Tuning an antibody Fv against a glutaredoxin family protein

This site posed a problem of mixed chemistry: exposed leucine and tyrosine side chains lay among arginines, a lysine and a glutamate, so a binder had to cover greasy patches without stranding charges. The target was a glutaredoxin family protein from an Acidobacteriota bacterium. Every structure and outcome here was computed, with no affinity measurement behind it.

Target: MVMTITIYSRPGCHLCDEMKAVVTRTLERAGGDVRVEEVDISTDRDLEARYGLEIPVLLVSGRKVAKYRISEQELLRVIDQPQ

Starting Fv: VH: DVQLQESGPSLVKPSQTLSLTCSVTGDSISNNFWSWIRKFPGNRLEYMGYVYSSGSPEYNPSLKSRISITRDTSKNQYYLDLNSVTTEDTATYYCANGQFDYWGQGTLVTVSA VL: DIVLTQSPATLSVTPGNSVSLSCRASQSVGDNLHWYQQKSHESPRLLIKAASLLMSGIPSRFSGSGSGTDFTLSINSVETEDFGMYFCQQTGEQPLTFGGGTKLEIK

Structure prediction before any mutation:
Amino acid sequence: MVMTITIYSRPGCHLCDEMKAVVTRTLERAGGDVRVEEVDISTDRDLEARYGLEIPVLLVSGRKVAKYRISEQELLRVIDQPQ
Amino acid sequence: DVQLQESGPSLVKPSQTLSLTCSVTGDSISNNFWSWIRKFPGNRLEYMGYVYSSGSPEYNPSLKSRISITRDTSKNQYYLDLNSVTTEDTATYYCANGQFDYWGQGTLVTVSA
Amino acid sequence: DIVLTQSPATLSVTPGNSVSLSCRASQSVGDNLHWYQQKSHESPRLLIKAASLLMSGIPSRFSGSGSGTDFTLSINSVETEDFGMYFCQQTGEQPLTFGGGTKLEIK
């Protein structure tokens, strides 16, 4: 199964770095075919207006699943769910 | 680390324009959005507005007819202009990043004849 | 505009005791409620983001709870360095708004 994890972030965001680390560790445990993309919202006015106060934002296959933080256990549950 | 510093006059006369500068070090102002906040006597905080990474502003509607927030990326500075001030605009003015985790030290501006 | 009502306006406490500070929103802000401390002659300091996320470098005696309209900042075993103003802020809807503050002072 192919799944896309998207992280809305910006340069210099400490919480964003923490979330990226959680995603990396979780994918090492989960297995499967997962694509990760990071989006710098500072380059997109509409994304910055919508998400700028909530970053990092984590999406799994286009569905927003978390903002600011997520635990490895929570992310594992999300990526193991049928969709 | 990001540092912000307000500068500008400490005394402005009624009906004039209050103009402040925020100087940013430790980050490019093109990589974030940046805000102005003021604190009135009596400890009331008011969000005034942002300037986005694109250079576009967003203003508190209560100030929209009087406020302008602009920037100069070559100087790594952004600016507040507040027109037609009255004594009710006396406050400590802060600049802060868009996430409010870095603030300037604040500058008191008194509006008095 | 979303009004944030903080209570009490002033809270006198003996160091070592625990306190709770209230923030109520005029409409739901979800978890988009943040807490700041401001000591005399200092800038606001972000303590808690998103109702309950303690920021790095903030002592663990601080905690936050709540969602929707009712939020609480708790300080377990208040220390002398904790005295000052505490503000809540909502980011759920423009314009962003702050509460009126609670002054925490020594009894």

Numbering runs sequentially along each chain. Each step was made on the incumbent, the best design so far, and compared with it.

Step 1 was light-chain L96→W, at a CDR-L3 leucine that packed against target L53. The variant came out far behind in the prediction and could not be placed reliably. The indole was probably too bulky for that space.

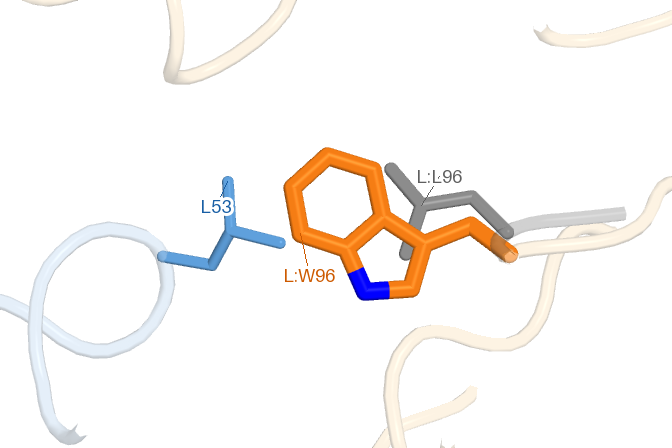
Light-chain L96→W beside target L53, with the old side chain gray, the new one orange and target residues blue. Dashes in these pictures mark polar contacts in a single prediction; the discussion ignores those that don't recur across predictions.

Step 2 combined heavy-chain N31→D, F33→K and Q99→Y. N31 had grazed target R10, P11 and S42, F33 had covered target E48, G52 and L53, and Q99 had hydrogen-bonded to the G52 backbone. A much weaker binder was expected, and no convincing complex emerged. Burying lysine or losing the glutamine's bond could each have been costly.

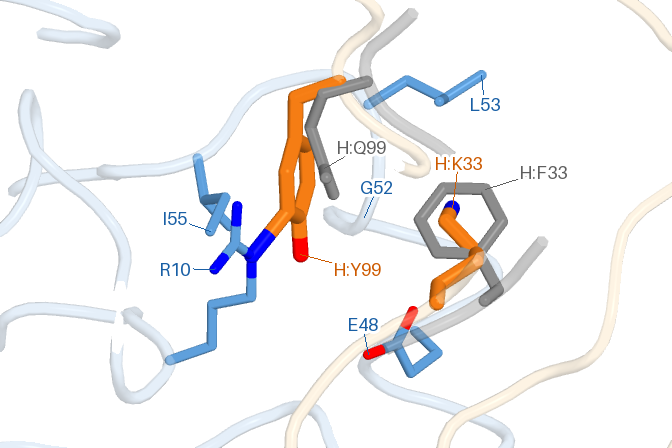
Heavy-chain Q99→Y and F33→K with target R10, E48, G52, L53 and I55.

Step 3 tried heavy-chain S56→G in CDR-H2, where the serine only brushed target R45. It fell far behind in the prediction, without a dependable binding mode. So faint a contact did not explain this; glycine may have loosened the loop.

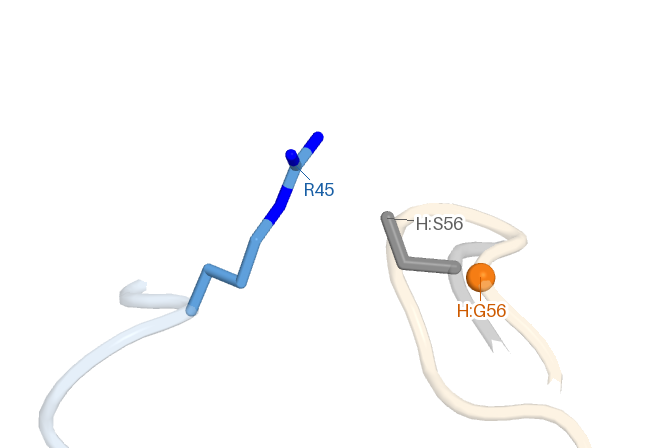
Heavy-chain S56→G near target R45.

Step 4 joined heavy-chain F33→Y, over target E48, G52 and L53, to light-chain D31→Q and A50→M. D31 had formed a salt bridge with target K67, and A50 had sat against target Y68. The result was expected to be a far weaker binder, its placement uncertain. Lost charge pairing and crowding were both plausible causes.

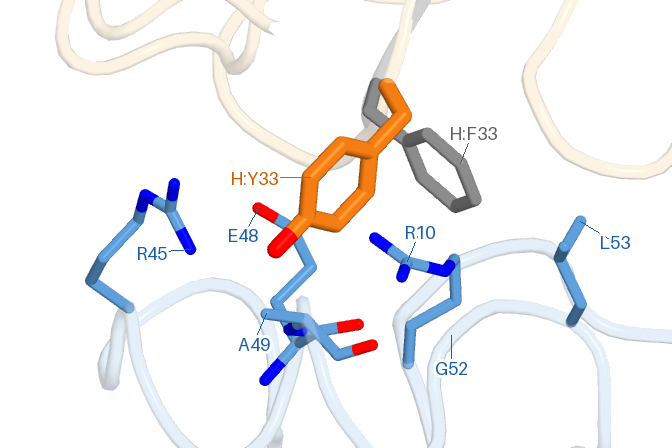
Heavy-chain F33→Y, overlaid on the incumbent's pose, with target R10, R45, E48, A49, G52 and L53.

Step 5 paired heavy-chain S30→I, at the fringe of target S42, with light-chain D31→T, at the salt bridge to target K67. This pair came out well behind in the prediction and did not settle into a reliable pose. Threonine could not supply the negative charge, though the isoleucine may also have hurt.

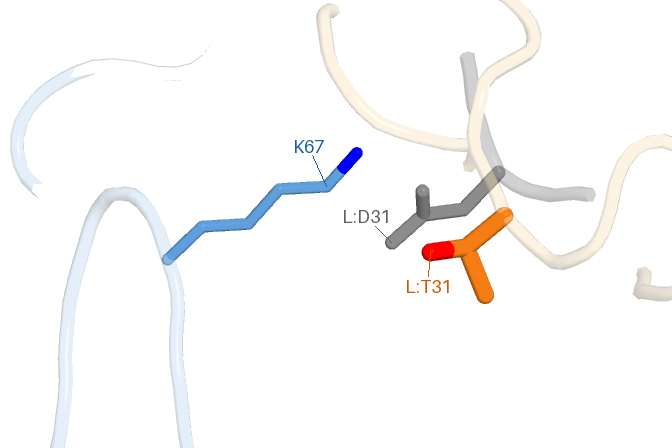
Light-chain D31→T beside target K67.

Step 6 made light-chain L96→V, shortening the side chain that met target L53. A weaker binder was expected. Valine scarcely reached L53, and heavy-chain N32 lost its hydrogen bond to target R10. Heavy-chain F100 gained contact with L53 and F33 a backbone bond to target E48, apparently without compensating. Together with step 1, this suggested a space sized for leucine.

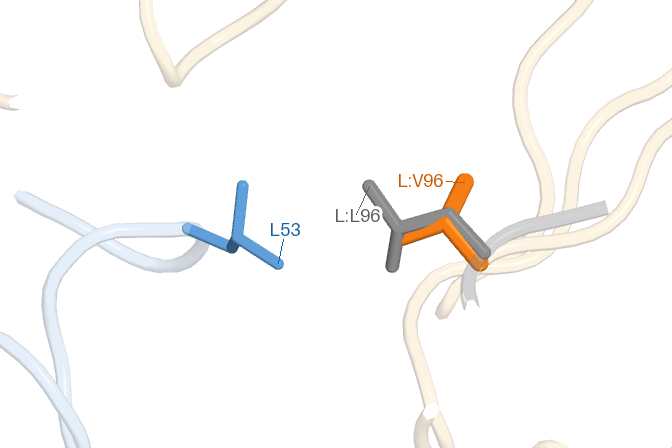
Light-chain L96→V beside target L53.

Step 7 introduced light-chain K49→L and L53→F. The framework lysine had lain against target Y68, and the CDR-L2 leucine against target Y68 and R69. The variant came out ahead in the prediction and became the incumbent. Both new residues kept those contacts, and F53 also reached target L15. A more hydrophobic cover probably suited the tyrosine ring, as did removing a positive charge near R69, but neither mutation was tested alone.

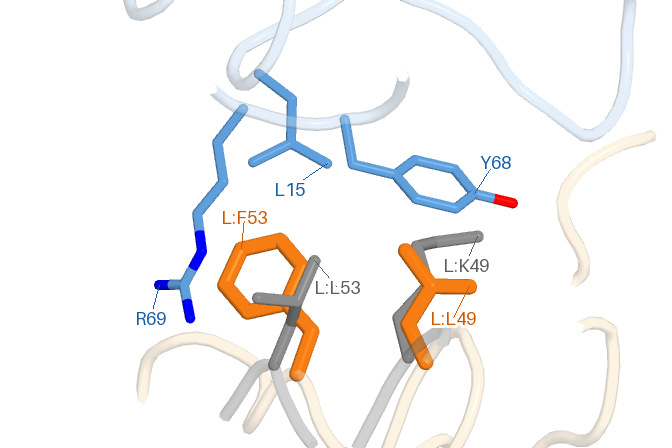
Light-chain L53→F and K49→L with target L15, Y68 and R69.

Step 8 was heavy-chain N31→V with S53→T. N31 now rested on target P11, while S53 touched target S42 and hydrogen-bonded to target E48 through both backbone and side chain. The design was expected to be a much weaker binder, and no trustworthy pose was found. Threonine's extra methyl might have upset that close polar fit, although valine could have shared the blame.

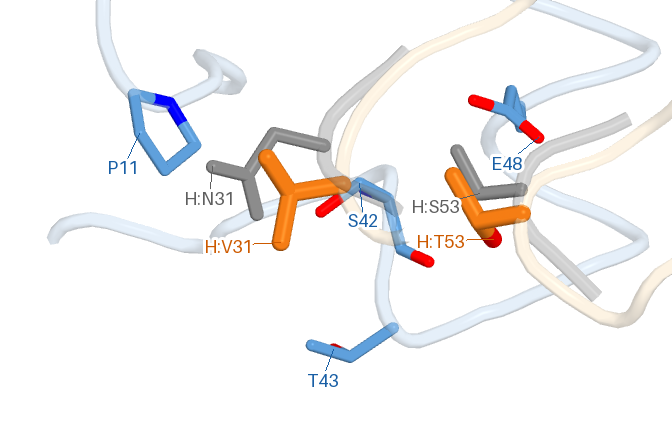
Heavy-chain S53→T and N31→V, overlaid on the incumbent's pose, with target P11, S42, T43 and E48.

Step 9 changed only heavy-chain F33→M, the CDR-H1 residue covering target E48, G52 and L53. Expected to be a stronger binder, it took over as incumbent. Methionine touched the same residues, so the contacts alone did not explain the gain. A flexible, uncharged chain may have fitted better than a rigid ring.

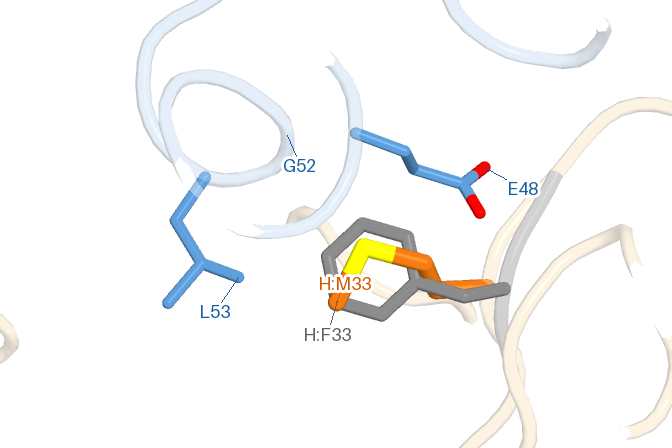
Heavy-chain F33→M with target E48, G52 and L53.

Step 10 combined heavy-chain Y50→R and S54→Y with light-chain F53→L. Y50 had no persistent target contact, S54 skimmed target R45 and E48, and F53 by then lay on just target Y68 and R69. The prediction was about level, so the incumbent stayed. R50 grazed target L53, Y54 packed against R45, and the leucine kept both of F53's contacts. Heavy-chain S53 gained a bond to the target S42 backbone. Gains and losses may have cancelled.

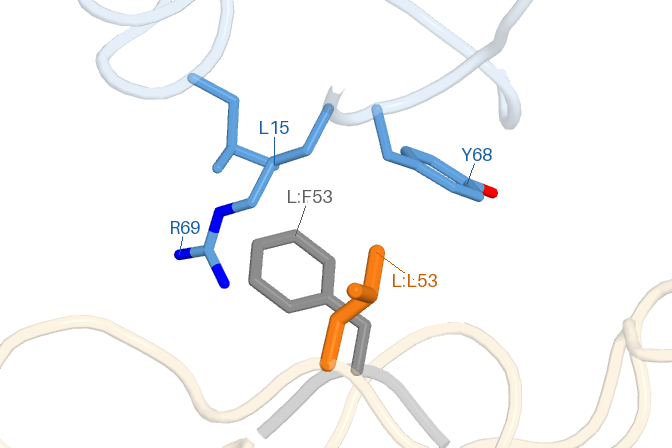
Light-chain F53→L with target L15, Y68 and R69.

Step 11 tested light-chain L54→Q, a CDR-L2 position in marginal contact with target R69. Predicted binding hardly moved, and the mutation was dropped. Glutamine made no lasting contact, suggesting that this side chain contributed little.

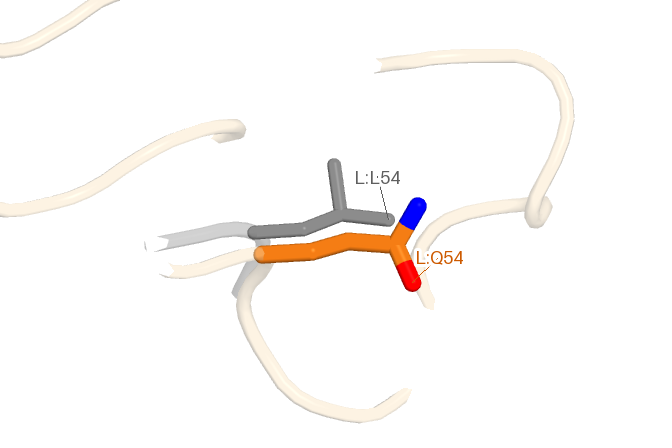
Light-chain L54→Q, with no target residue close enough to draw.

Step 12 made heavy-chain S54→T, at the edge of target R45 and E48. It finished roughly even with the incumbent in the prediction and was not kept. Threonine packed on R45, but that contact alone seemed to be worth little.

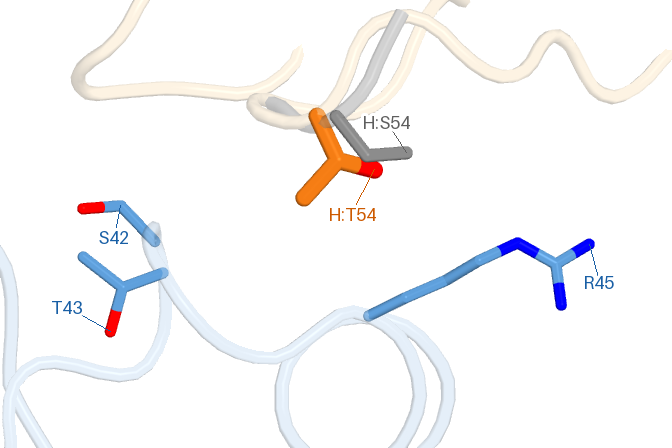
Heavy-chain S54→T with target S42, T43 and R45.

Step 13 brought together heavy-chain Y52→L and S54→F with light-chain D31→N. Y52 had covered target E48 and A49, S54 had skimmed target R45 and E48, and D31 had paired with target K67. The variant came out behind in the prediction. L52 retained only E48, and the asparagine hardly reached K67. F54 spread across target S42 through R45, and heavy-chain N31 and S53 gained hydrogen bonds to S42, as did Y102 to target H14. The lost salt bridge and aromatic cover probably outweighed these additions.

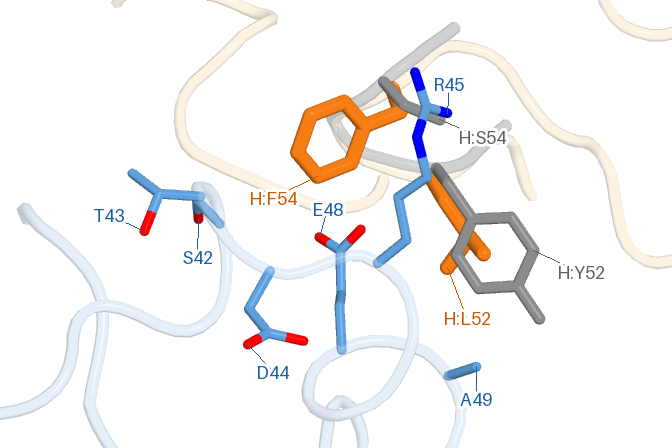
Heavy-chain S54→F and Y52→L with target S42, T43, D44, R45, E48 and A49.

Step 14 combined heavy-chain N31→T, on target P11, and S54→Y, bordering target R45 and E48, with light-chain F53→L, on target Y68 and R69. This design was expected to be a stronger binder and became the incumbent. T31 kept P11 and added a backbone hydrogen bond to target R10. Y54 packed on R45, a good partner for an aromatic ring, and heavy-chain S53 bonded to the target S42 backbone, while light-chain L53 kept only Y68. Step 10 had shared two of these mutations, so the difference presumably came from gaining T31, keeping heavy-chain Y50, or both.

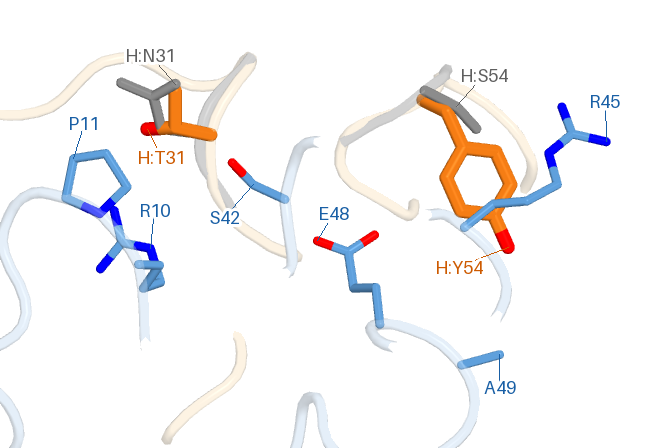
Heavy-chain N31→T and S54→Y with target R10, P11, S42, R45, E48 and A49.

Step 15 paired heavy-chain Q99→A, at the CDR-H3 hydrogen bond to the target G52 backbone, with light-chain L49→K, against target Y68. It came out far behind in the prediction. Alanine lost steady contact with the target, whereas lysine still lay on Y68. The missing bond, the restored charge or both could have been responsible.

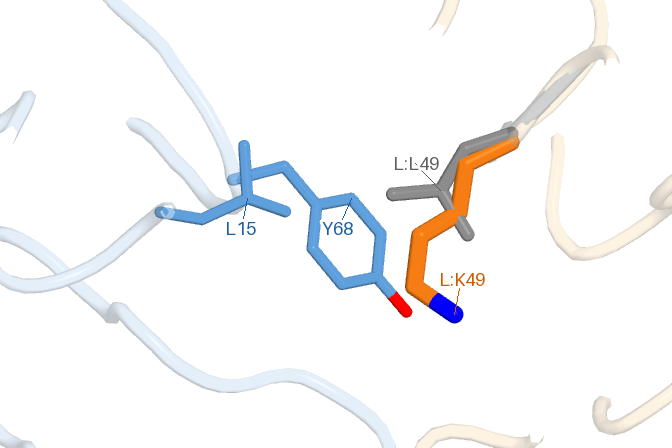
Light-chain L49→K with target L15 and Y68.

The step 14 design was therefore the best overall, expected to be a far stronger binder than the start and modelled with a confident interface. It carried heavy-chain N31→T, F33→M and S54→Y and light-chain K49→L, with light-chain position 53 back at leucine.

Final Fv: VH: DVQLQESGPSLVKPSQTLSLTCSVTGDSISTNMWSWIRKFPGNRLEYMGYVYSYGSPEYNPSLKSRISITRDTSKNQYYLDLNSVTTEDTATYYCANGQFDYWGQGTLVTVSA VL: DIVLTQSPATLSVTPGNSVSLSCRASQSVGDNLHWYQQKSHESPRLLILAASLLMSGIPSRFSGSGSGTDFTLSINSVETEDFGMYFCQQTGEQPLTFGGGTKLEIK

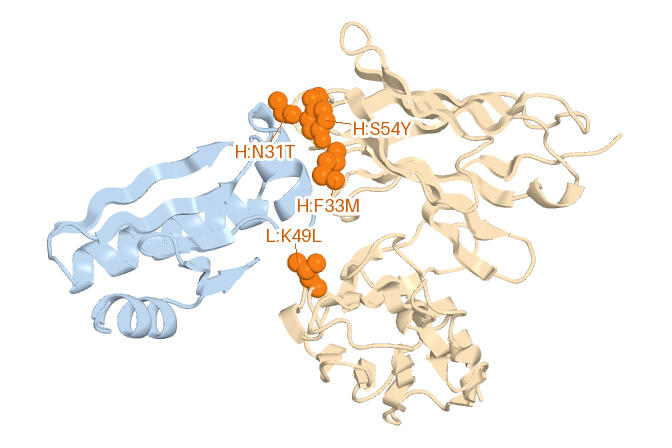
The final complex, with the target pale blue, the binder pale orange and side chains that differ from the start as orange spheres.

The predictions favored well-fitted nonpolar cover on two patches. Target L53 was best served by heavy-chain M33 and light-chain L96, and target Y68 by light-chain L49, A50 and L53. Around them, the preferred design placed light-chain D31 and N32 at target K67, heavy-chain Q99 at the G52 backbone, and the small hydroxyl of heavy-chain S53 at E48. Heavy-chain D27, T31 and N32 engaged target R10, while the rings of Y52 and Y54 covered E48, A49 and R45.

The clearest things to avoid were tryptophan or valine at light-chain 96 and glycine at heavy-chain 56. Every variant replacing light-chain D31 or heavy-chain S53 or Q99 also lost in the prediction, though always alongside other mutations. Extra contacts at the rim did not appear to make up for weakening the established ones.